The target was a transmembrane protein from Rhodopirellula, or possibly one domain of it.

Target sequence: MVDVFAKTPRYVLKDGANPTGPPVISAAADPHSVVIHGFSDKPDYDVFVSASSLELTPYPLVKGFLKNQCELDTDVLRLIVLDPVSPTQACLDATTLQAVLEALRIGSKSVPVSHRLRRDPSSSGYRIEPIACSSPASPLS

Starting minibinder sequence: SEREREIRIIRDLLDDMREMLAELERAAAAGAGGGDESDRRMREYLRFYIRMDERRLRELEAA

Predicted complex (target, then binder):
């Protein structure tokens, strides 16, 4: 298993006061998830804006926002999608807001991809899939 | 009140943006500018949003 990395997001796109994100499908037994779109640079969010019918405005992904979100209800999975190209993209890479906060704290230009979102062909929403990172030799403990 | 809440929100955002800008300026001064254009754009964007929020705050406090 090889870890996958993406560029650290530094911008979000807002529709009004709130950052936008993909619609997410969750089962009743799953924890709540909050997902927003994230972008590493202006060329990347420009591509997404050009593919969107919404009036989206870029905004810096500030450390205080990340910290506040990470301190809210810890039962909620909080993800950020990494440089999506369009609102209808079939598969999205994502990481946690905690991973982004750490990357910004240490000045890292990359974050691990920890989740994938796949568009459900029977609806307009996405399903969240964690990326398996466990070692196959784990029974030793 | 709603105005007092907005003032508090803007003050918190300004503190965050100023801290982030200071971190980016320190990194640039240390010669860590490998992605110089991208980092410069982020510094410019932070300066812009700081100015806009400072103006908004003055308007709210003057009312």
């Amino acid at each position: 298993m090889v870890d996958v990395f993406a560029k650290t997001p530094r911008y979000v796109l807002k529709d009004g006061a709130n950052p936008t994100g993909p619609p997410v499908i969750s089962a009743a037994a799953d924890p709540h998830s909050v997902v927003i779109h994230g972008f590493s640079d202006k060329p990347d969010y420009d591509v997404f804006v050009s593919a969107s019918s919404l009036e989206l405005t870029p905004y810096p992904l500030v450390k205080g926002f990340l910290k506040n979100q990470c301190e809210l209800d810890t039962d909620v999975l909080r993800l950020i999608v990494l440089d999506p190209v369009s609102p209808t993209q079939a598969c999205l890479d994502a990481t946690t807001l905690q991973a982004v906060l750490e990357a910004l704290r240490i000045g890292s230009k990359s974050v691990p991809v920890s989740h994938r979102l796949r568009r459900d062909p029977s609806s307009s929403g996405y399903r969240i899939e964690p990326i398996a990172c466990s070692s196959p030799a784990s029974p030793l403990s | 009140s709603e105005r007092e809440r907005e003032i508090r929100i803007i003050r918190d955002l300004l503190d965050d943006m100023r801290e982030m800008l200071a971190e980016l300026e320190r990194a640039a001064a240390a010669g860590a500018g490998g992605g110089d254009e991208s980092d410069r754009r982020m510094r410019e964007y932070l300066r812009f949003y700081i100015r806009m929020d400072e103006r908004r705050l003055r308007e709210l406090e003057a009312a």

All structures and effects on binding described here are computed estimates, and none has been tested in an experiment.

The first candidate made two changes in the binder's second helix, S38N and L46R, and the predicted effect was strongly negative. Ser38 had hydrogen-bonded to the target's Arg10, and Leu46 had rested against its Pro60. The candidate could not be placed reliably on the target, so its contacts were unknown, though a charged arginine seemed a poor match for a proline ring. The starting design remained the baseline.

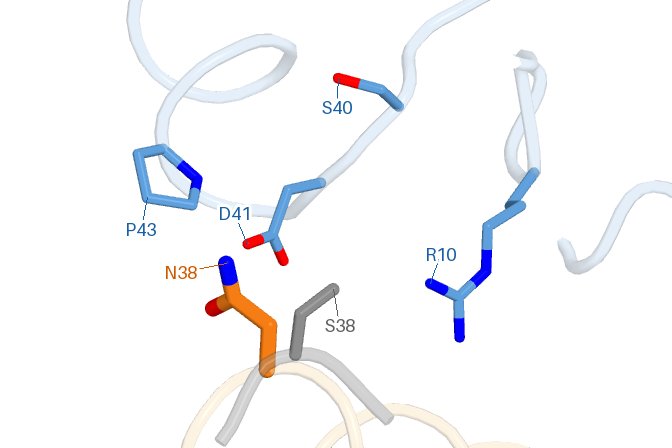
S38N laid onto the earlier design's pose near target Arg10, Ser40, Asp41 and Pro43, with the old side chain gray, the new one orange and target residues blue. Only one of the repeated predictions is pictured each time, with dashes for its possible hydrogen bonds; the text counts only contacts that most of the models share.

M20K, in the first helix, was expected to reduce affinity. Methionine had lain against the target's Val62, whereas lysine found no lasting partner. Binder Leu13 picked up a contact with target Phe65, but this apparently did not make up for the lost hydrophobic packing.

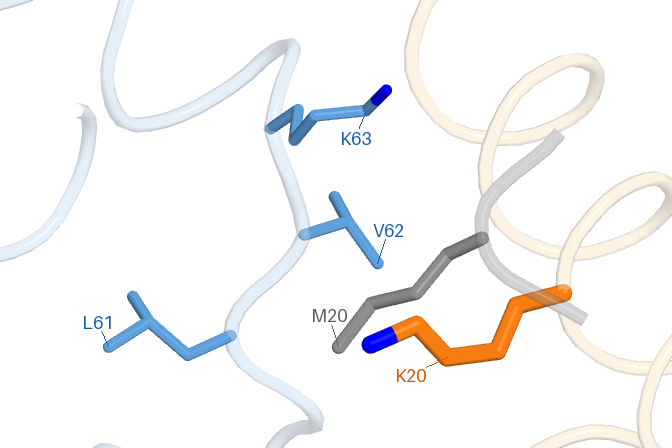
M20K beside target Leu61, Val62 and Lys63.

For R41L with Y45F, the predicted effect was negative. The binder's Arg41 had formed a salt bridge with the target's Asp41 and leaned on its Lys42, while leucine only grazed the surface. Phenylalanine at 45 gave up a hydrogen bond to the target's own Tyr45, but kept target Tyr11 and Pro58 and added Tyr59 and Pro60. The missing salt bridge was a plausible cause, though the changes were not separated.

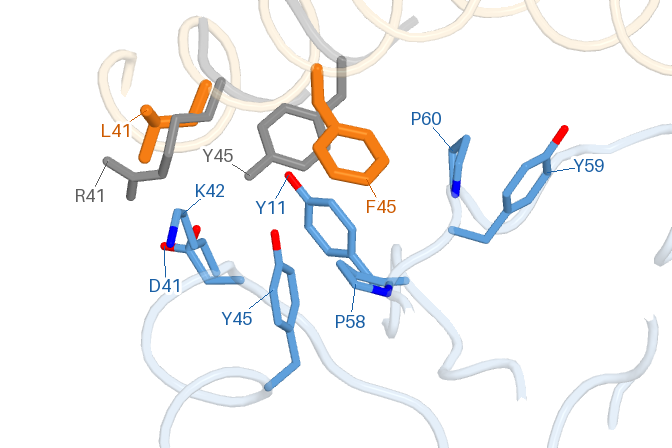
Y45F and R41L among target Tyr11, Asp41, Lys42, Tyr45, Pro58, Tyr59 and Pro60.

Combining D16L with L46N was expected to reduce affinity sharply. The original side chains had touched the target's Val62 and Pro60, respectively, and the new complex was too uncertain to interpret. As in the first candidate, a polar residue had replaced Leu46, but again with another change alongside.

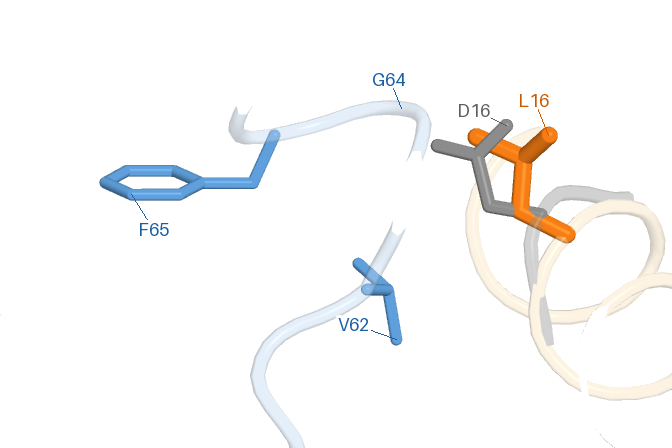
D16L laid onto the earlier design's pose near target Val62, Gly64 and Phe65.

The pairing of L13D and Y49W had a large positive predicted effect. Leu13 had merely brushed the target's Tyr59, and aspartate, a good acceptor for a tyrosine hydroxyl, now hydrogen-bonded to it. Tryptophan preserved Tyr49's hydrogen bond to the backbone of target Pro58 and its packing against Tyr59 and Pro60, while the larger ring also reached Thr57. Elsewhere, binder Arg41 met target Pro43, and binder Tyr45 bonded to the Pro58 backbone. Either change could have driven the gain, and both entered the baseline.

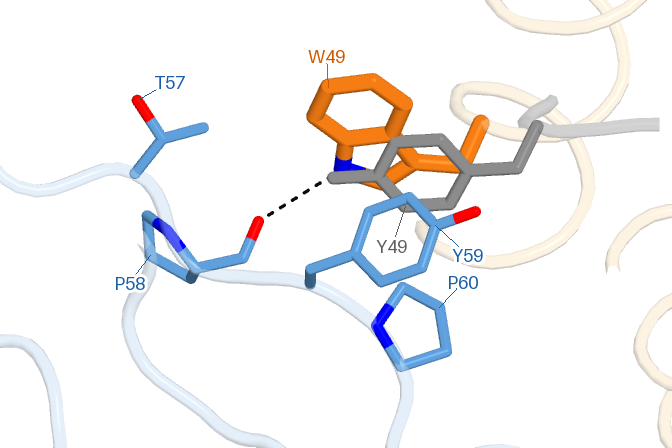
Y49W against target Thr57, Pro58, Tyr59 and Pro60.

R41D alone was expected to reduce affinity greatly. Aspartate still touched the target's Lys42, but lost Pro43 and the salt bridge to target Asp41, probably putting like charges close together. Binder Met20 also left target Val62, and binder Tyr45 traded its bond to the target's backbone for contact with target Tyr45.

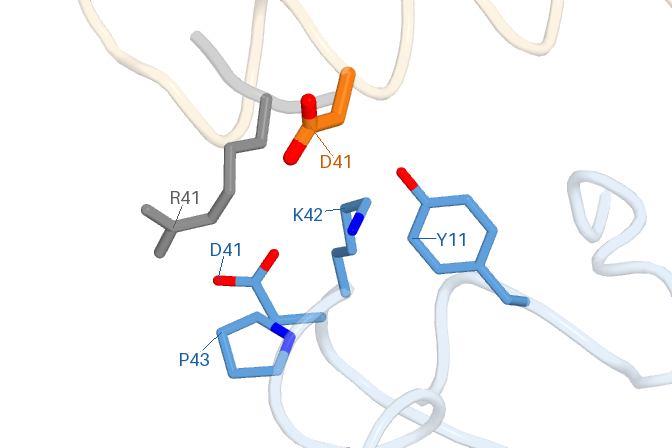
R41D near target Tyr11, Asp41, Lys42 and Pro43.

With M20F and S38V, the predicted effect was negative. Phenylalanine touched the target's Arg10 instead of Val62. Ser38 had been hydrogen-bonded to target Arg10 and Asp41, whereas valine, lacking a hydroxyl, simply sat against Asp41. Either loss might have mattered.

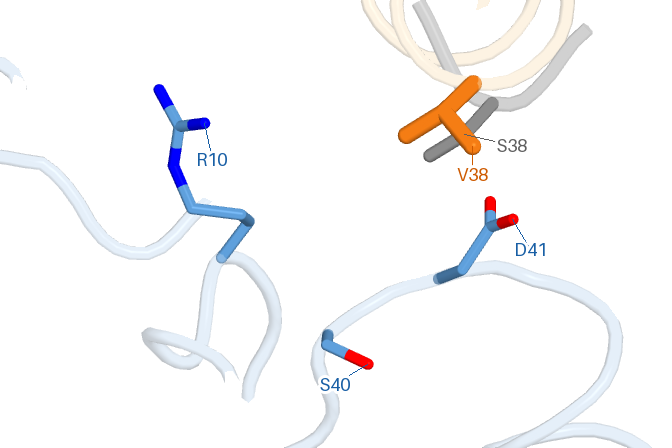
S38V beside target Arg10, Ser40 and Asp41.

The next candidate, R41K with Y45V, was expected to reduce affinity. Lysine retained the positive charge and the contact with target Lys42, yet lost Pro43 and the bridge to Asp41, suggesting that arginine's reach and shape counted too. Valine still met target Tyr11 and Pro60, but neither touched Pro58 nor bonded to its backbone.

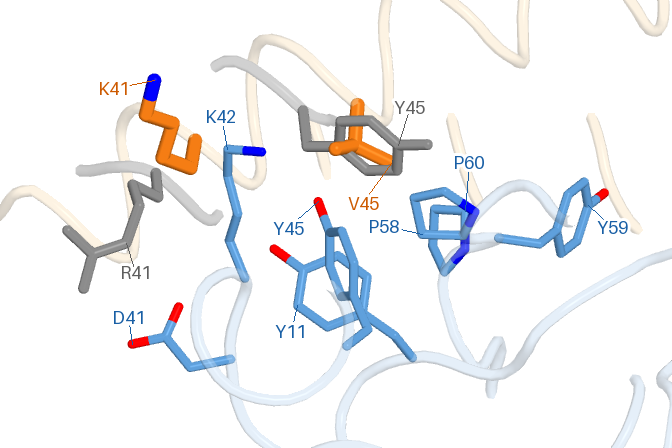
Y45V and R41K among target Tyr11, Asp41, Lys42, Tyr45, Pro58, Tyr59 and Pro60.

E19D together with S38N gave a negative predicted effect. Glu19 had been at the edge of the target's Lys63, and the shorter aspartate made no persistent contact. Asparagine kept a hydrogen bond to target Arg10 and added one to the Ser40 backbone, but lost serine's bond to Asp41. Binder Tyr45 also lost its bond to the target's backbone. These mixed shifts pointed to no single cause.

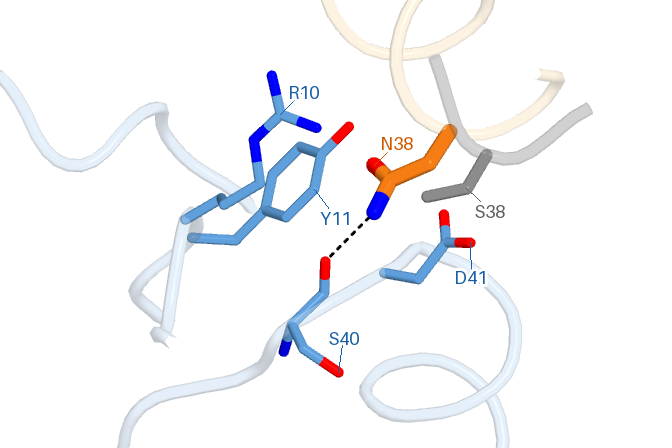
S38N near target Arg10, Tyr11, Ser40 and Asp41.

Y45N and D53Y were jointly expected to enhance affinity. Asparagine held on to the target's Tyr11 but gave up Pro58 and Pro60. At 53, in the second helix, tyrosine hydrogen-bonded to target Tyr59 as aspartate had, and also packed against it, which may have outweighed those losses. Meanwhile, binder Met42 left target Pro60 and bonded to Tyr11 through its backbone. This pair was carried into the baseline.

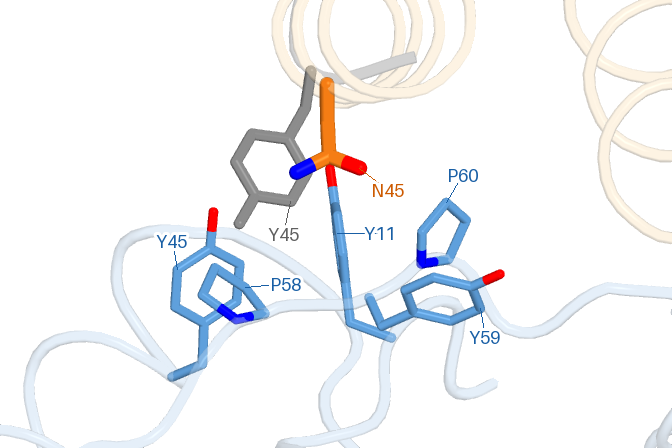
Y45N among target Tyr11, Tyr45, Pro58, Tyr59 and Pro60.

The predicted effect of M17S with E23Q, both in the first helix, was strongly negative. Met17 had spanned the target's Tyr59, Pro60 and Val62, while the small, polar serine only skimmed Val62. Neutral glutamine could not maintain Glu23's salt bridge to target Lys63. Binder Met42 returned to target Pro60, but the design had shed both hydrophobic cover and a charge pair.

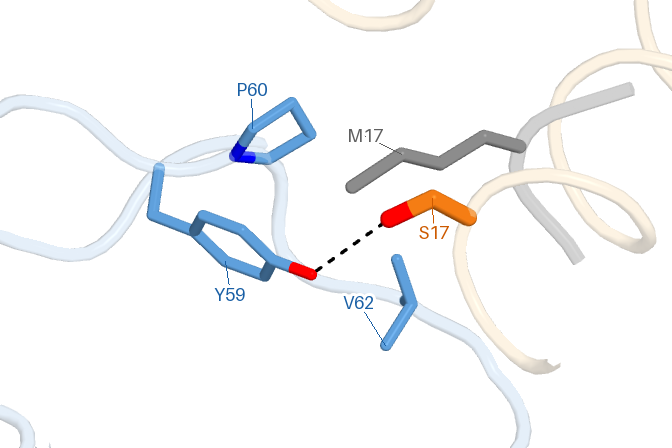
M17S facing target Tyr59, Pro60 and Val62.

A candidate carrying D39E and L46A was expected to reduce affinity substantially. Despite having the same charge, glutamate did not reproduce Asp39's salt bridge with the target's Arg10, and alanine was apparently too short to reach Pro60. Binder Met20 made contact with that proline, but the hydrogen bonds from binder Asp13 to target Tyr59 and from binder Ser38 to target Arg10 were lost.

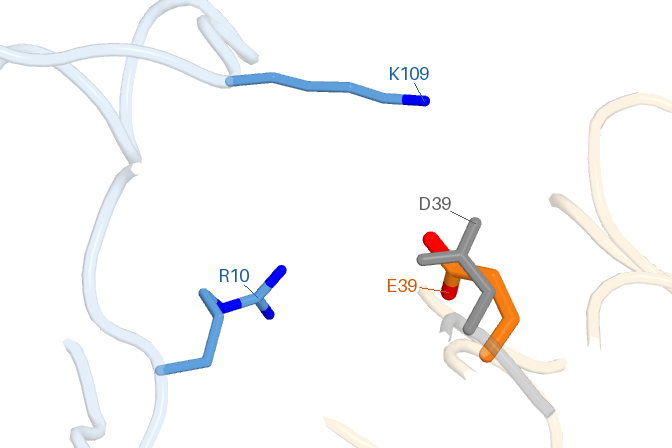
D39E near target Arg10 and Lys109.

For M20S, the predicted effect was negative. Serine made only a glancing contact with the target's Val62, where methionine had packed. Together with the lysine and phenylalanine results, this suggested that the position favored a long, flexible, nonpolar side chain.

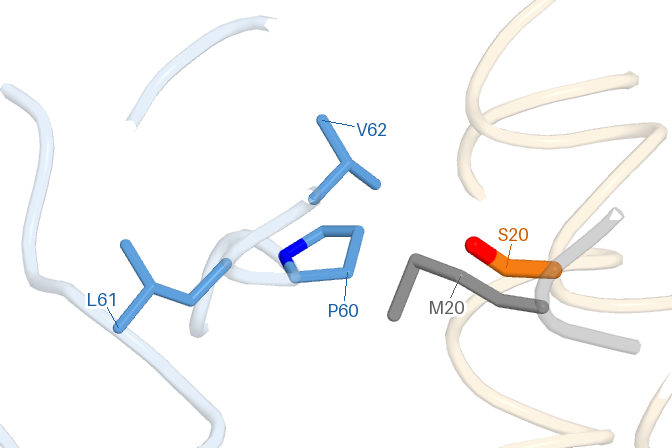
M20S beside target Pro60, Leu61 and Val62.

E23P was expected to leave affinity essentially unchanged, and the baseline was kept. Proline lost the salt bridge to the target's Lys63 and formed nothing stable in its place. That bridge therefore seemed dispensable, which made the loss of Met17 the likelier problem in the earlier M17S and E23Q candidate.

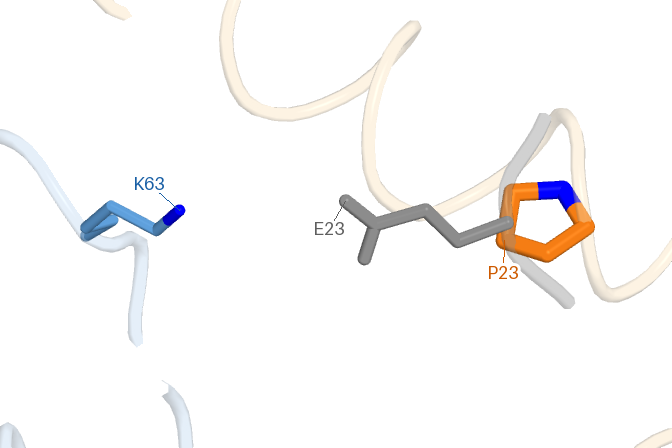
E23P near target Lys63.

N45F on its own was expected to enhance affinity. Where asparagine had touched only the target's Tyr11, phenylalanine also covered Pro58, Tyr59 and Pro60, a ring-rich surface well suited to an aromatic side chain. Binder Glu19 gained a salt bridge to target Lys63, and the backbone of binder Ser38 bonded to target Arg10, although binder Met42 lost its backbone bond to Tyr11. Phe45 joined the baseline, and its performance here cast further suspicion on R41L in the earlier pairing.

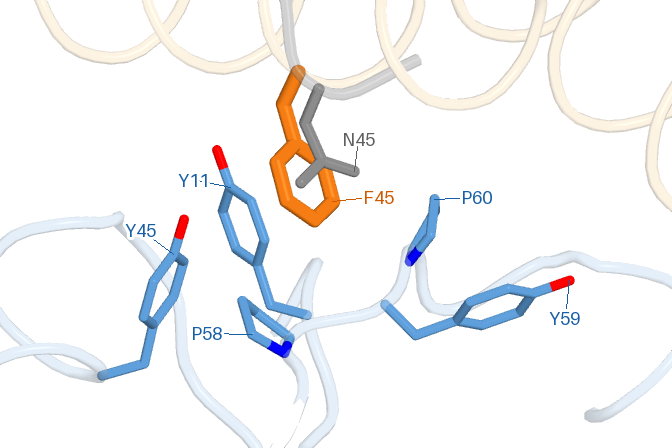
N45F against target Tyr11, Tyr45, Pro58, Tyr59 and Pro60.

F45Y with W49N had a large negative predicted effect. Tyrosine added a hydrogen bond to the backbone of target Pro58 but lost Tyr59. Asparagine kept none of tryptophan's contacts along target Thr57 to Pro60, and uncovering that strand was probably costly. Binder Met17 also slipped off target Tyr59, and binder Glu19 parted from target Lys63.

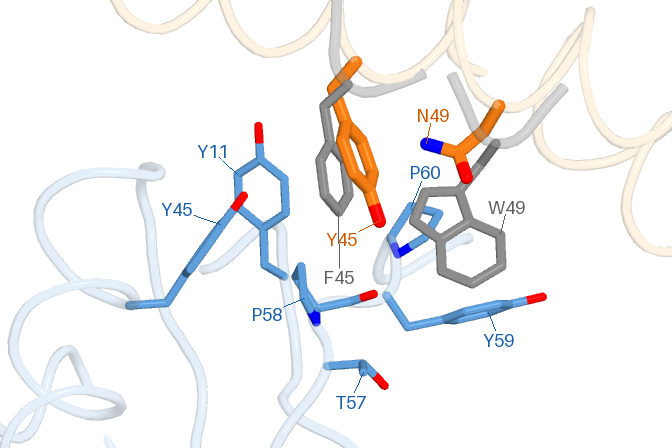
F45Y and W49N among target Tyr11, Tyr45, Thr57, Pro58, Tyr59 and Pro60.

When F45Y was paired with D13L, affinity was expected to fall steeply. Leucine could not make aspartate's hydrogen bond to the target's Tyr59, and the tyrosine at 45 again missed that residue. Binder Glu19, Met20 and Ser38 lost interactions as well. A looser hold on target Tyr59 was a plausible explanation, to which both changes could have contributed.

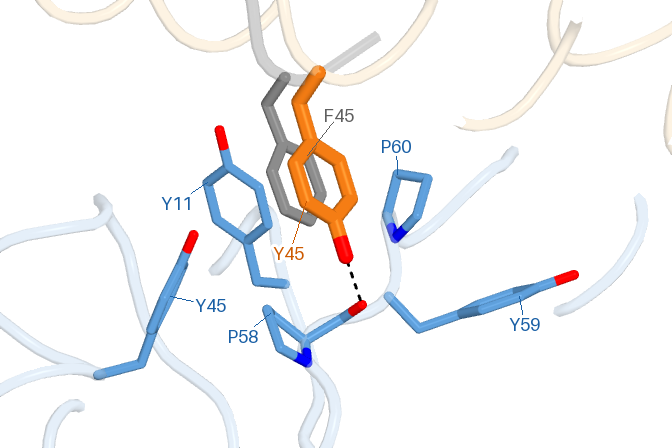
F45Y near target Tyr11, Tyr45, Pro58, Tyr59 and Pro60.

For M17D and L46M, the predicted effect was strongly negative. Methionine at 46 maintained leucine's contact with the target's Pro60, but aspartate at 17 only brushed Tyr59, Pro60 and Val62, and binder Asp13 lost its bond to Tyr59. A charge facing this largely nonpolar patch seemed the likelier cause, though it was not tested alone.

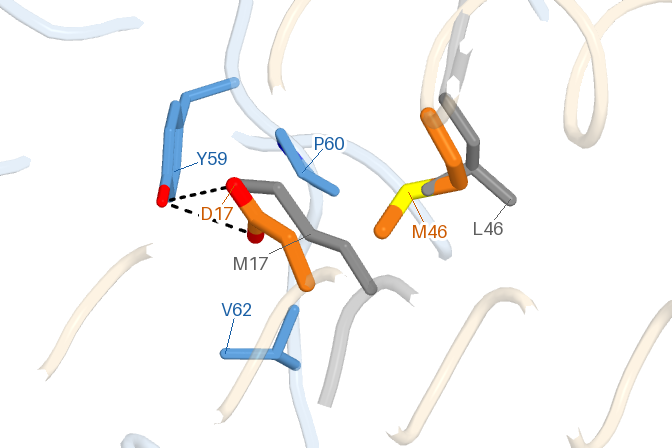
M17D and L46M facing target Tyr59, Pro60 and Val62.

The best design overall was the N45F candidate, which differed from the start by L13D, Y45F, Y49W and D53Y. Its interface was modeled with confidence, and its predicted affinity was much higher than the starting design's.

Final sequence: SEREREIRIIRDDLDDMREMLAELERAAAAGAGGGDESDRRMREFLRFWIRMYERRLRELEAA

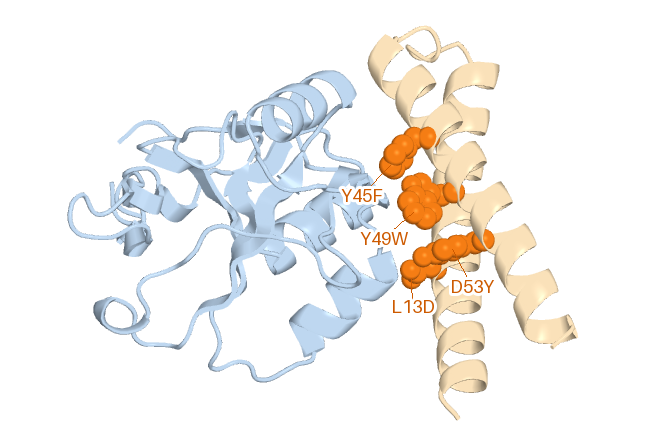
The whole final complex, with the target pale blue, the binder pale orange and the side chains that differ from the start as orange spheres.

Above all, the predictions favored covering the target's stretch from Thr57 to Val62. On the binder, that meant aromatic rings at 45, 49 and 53, nonpolar side chains at Met17, Met20 and Leu46, and a hydrogen-bond acceptor, Asp13, facing target Tyr59. At the neighboring charged patch, they favored binder Arg41 opposite target Asp41, a small hydroxyl-bearing residue at 38, and Asp39 opposite target Arg10, with binder Met42 lying against target Arg10 and Tyr11. The evidence was most direct for Met20, Arg41 and Phe45, which were tested by single changes, while the other preferences rested on paired changes or contacts alone.

The predictions argued against small polar or charged residues at 17, 20, 46 and 49, and against a negative charge at 41. Even conservative swaps deserved caution, since lysine at 41 and glutamate at 39 each lost a salt bridge. The bridge from binder Glu23 to target Lys63, by contrast, could be given up at little predicted cost.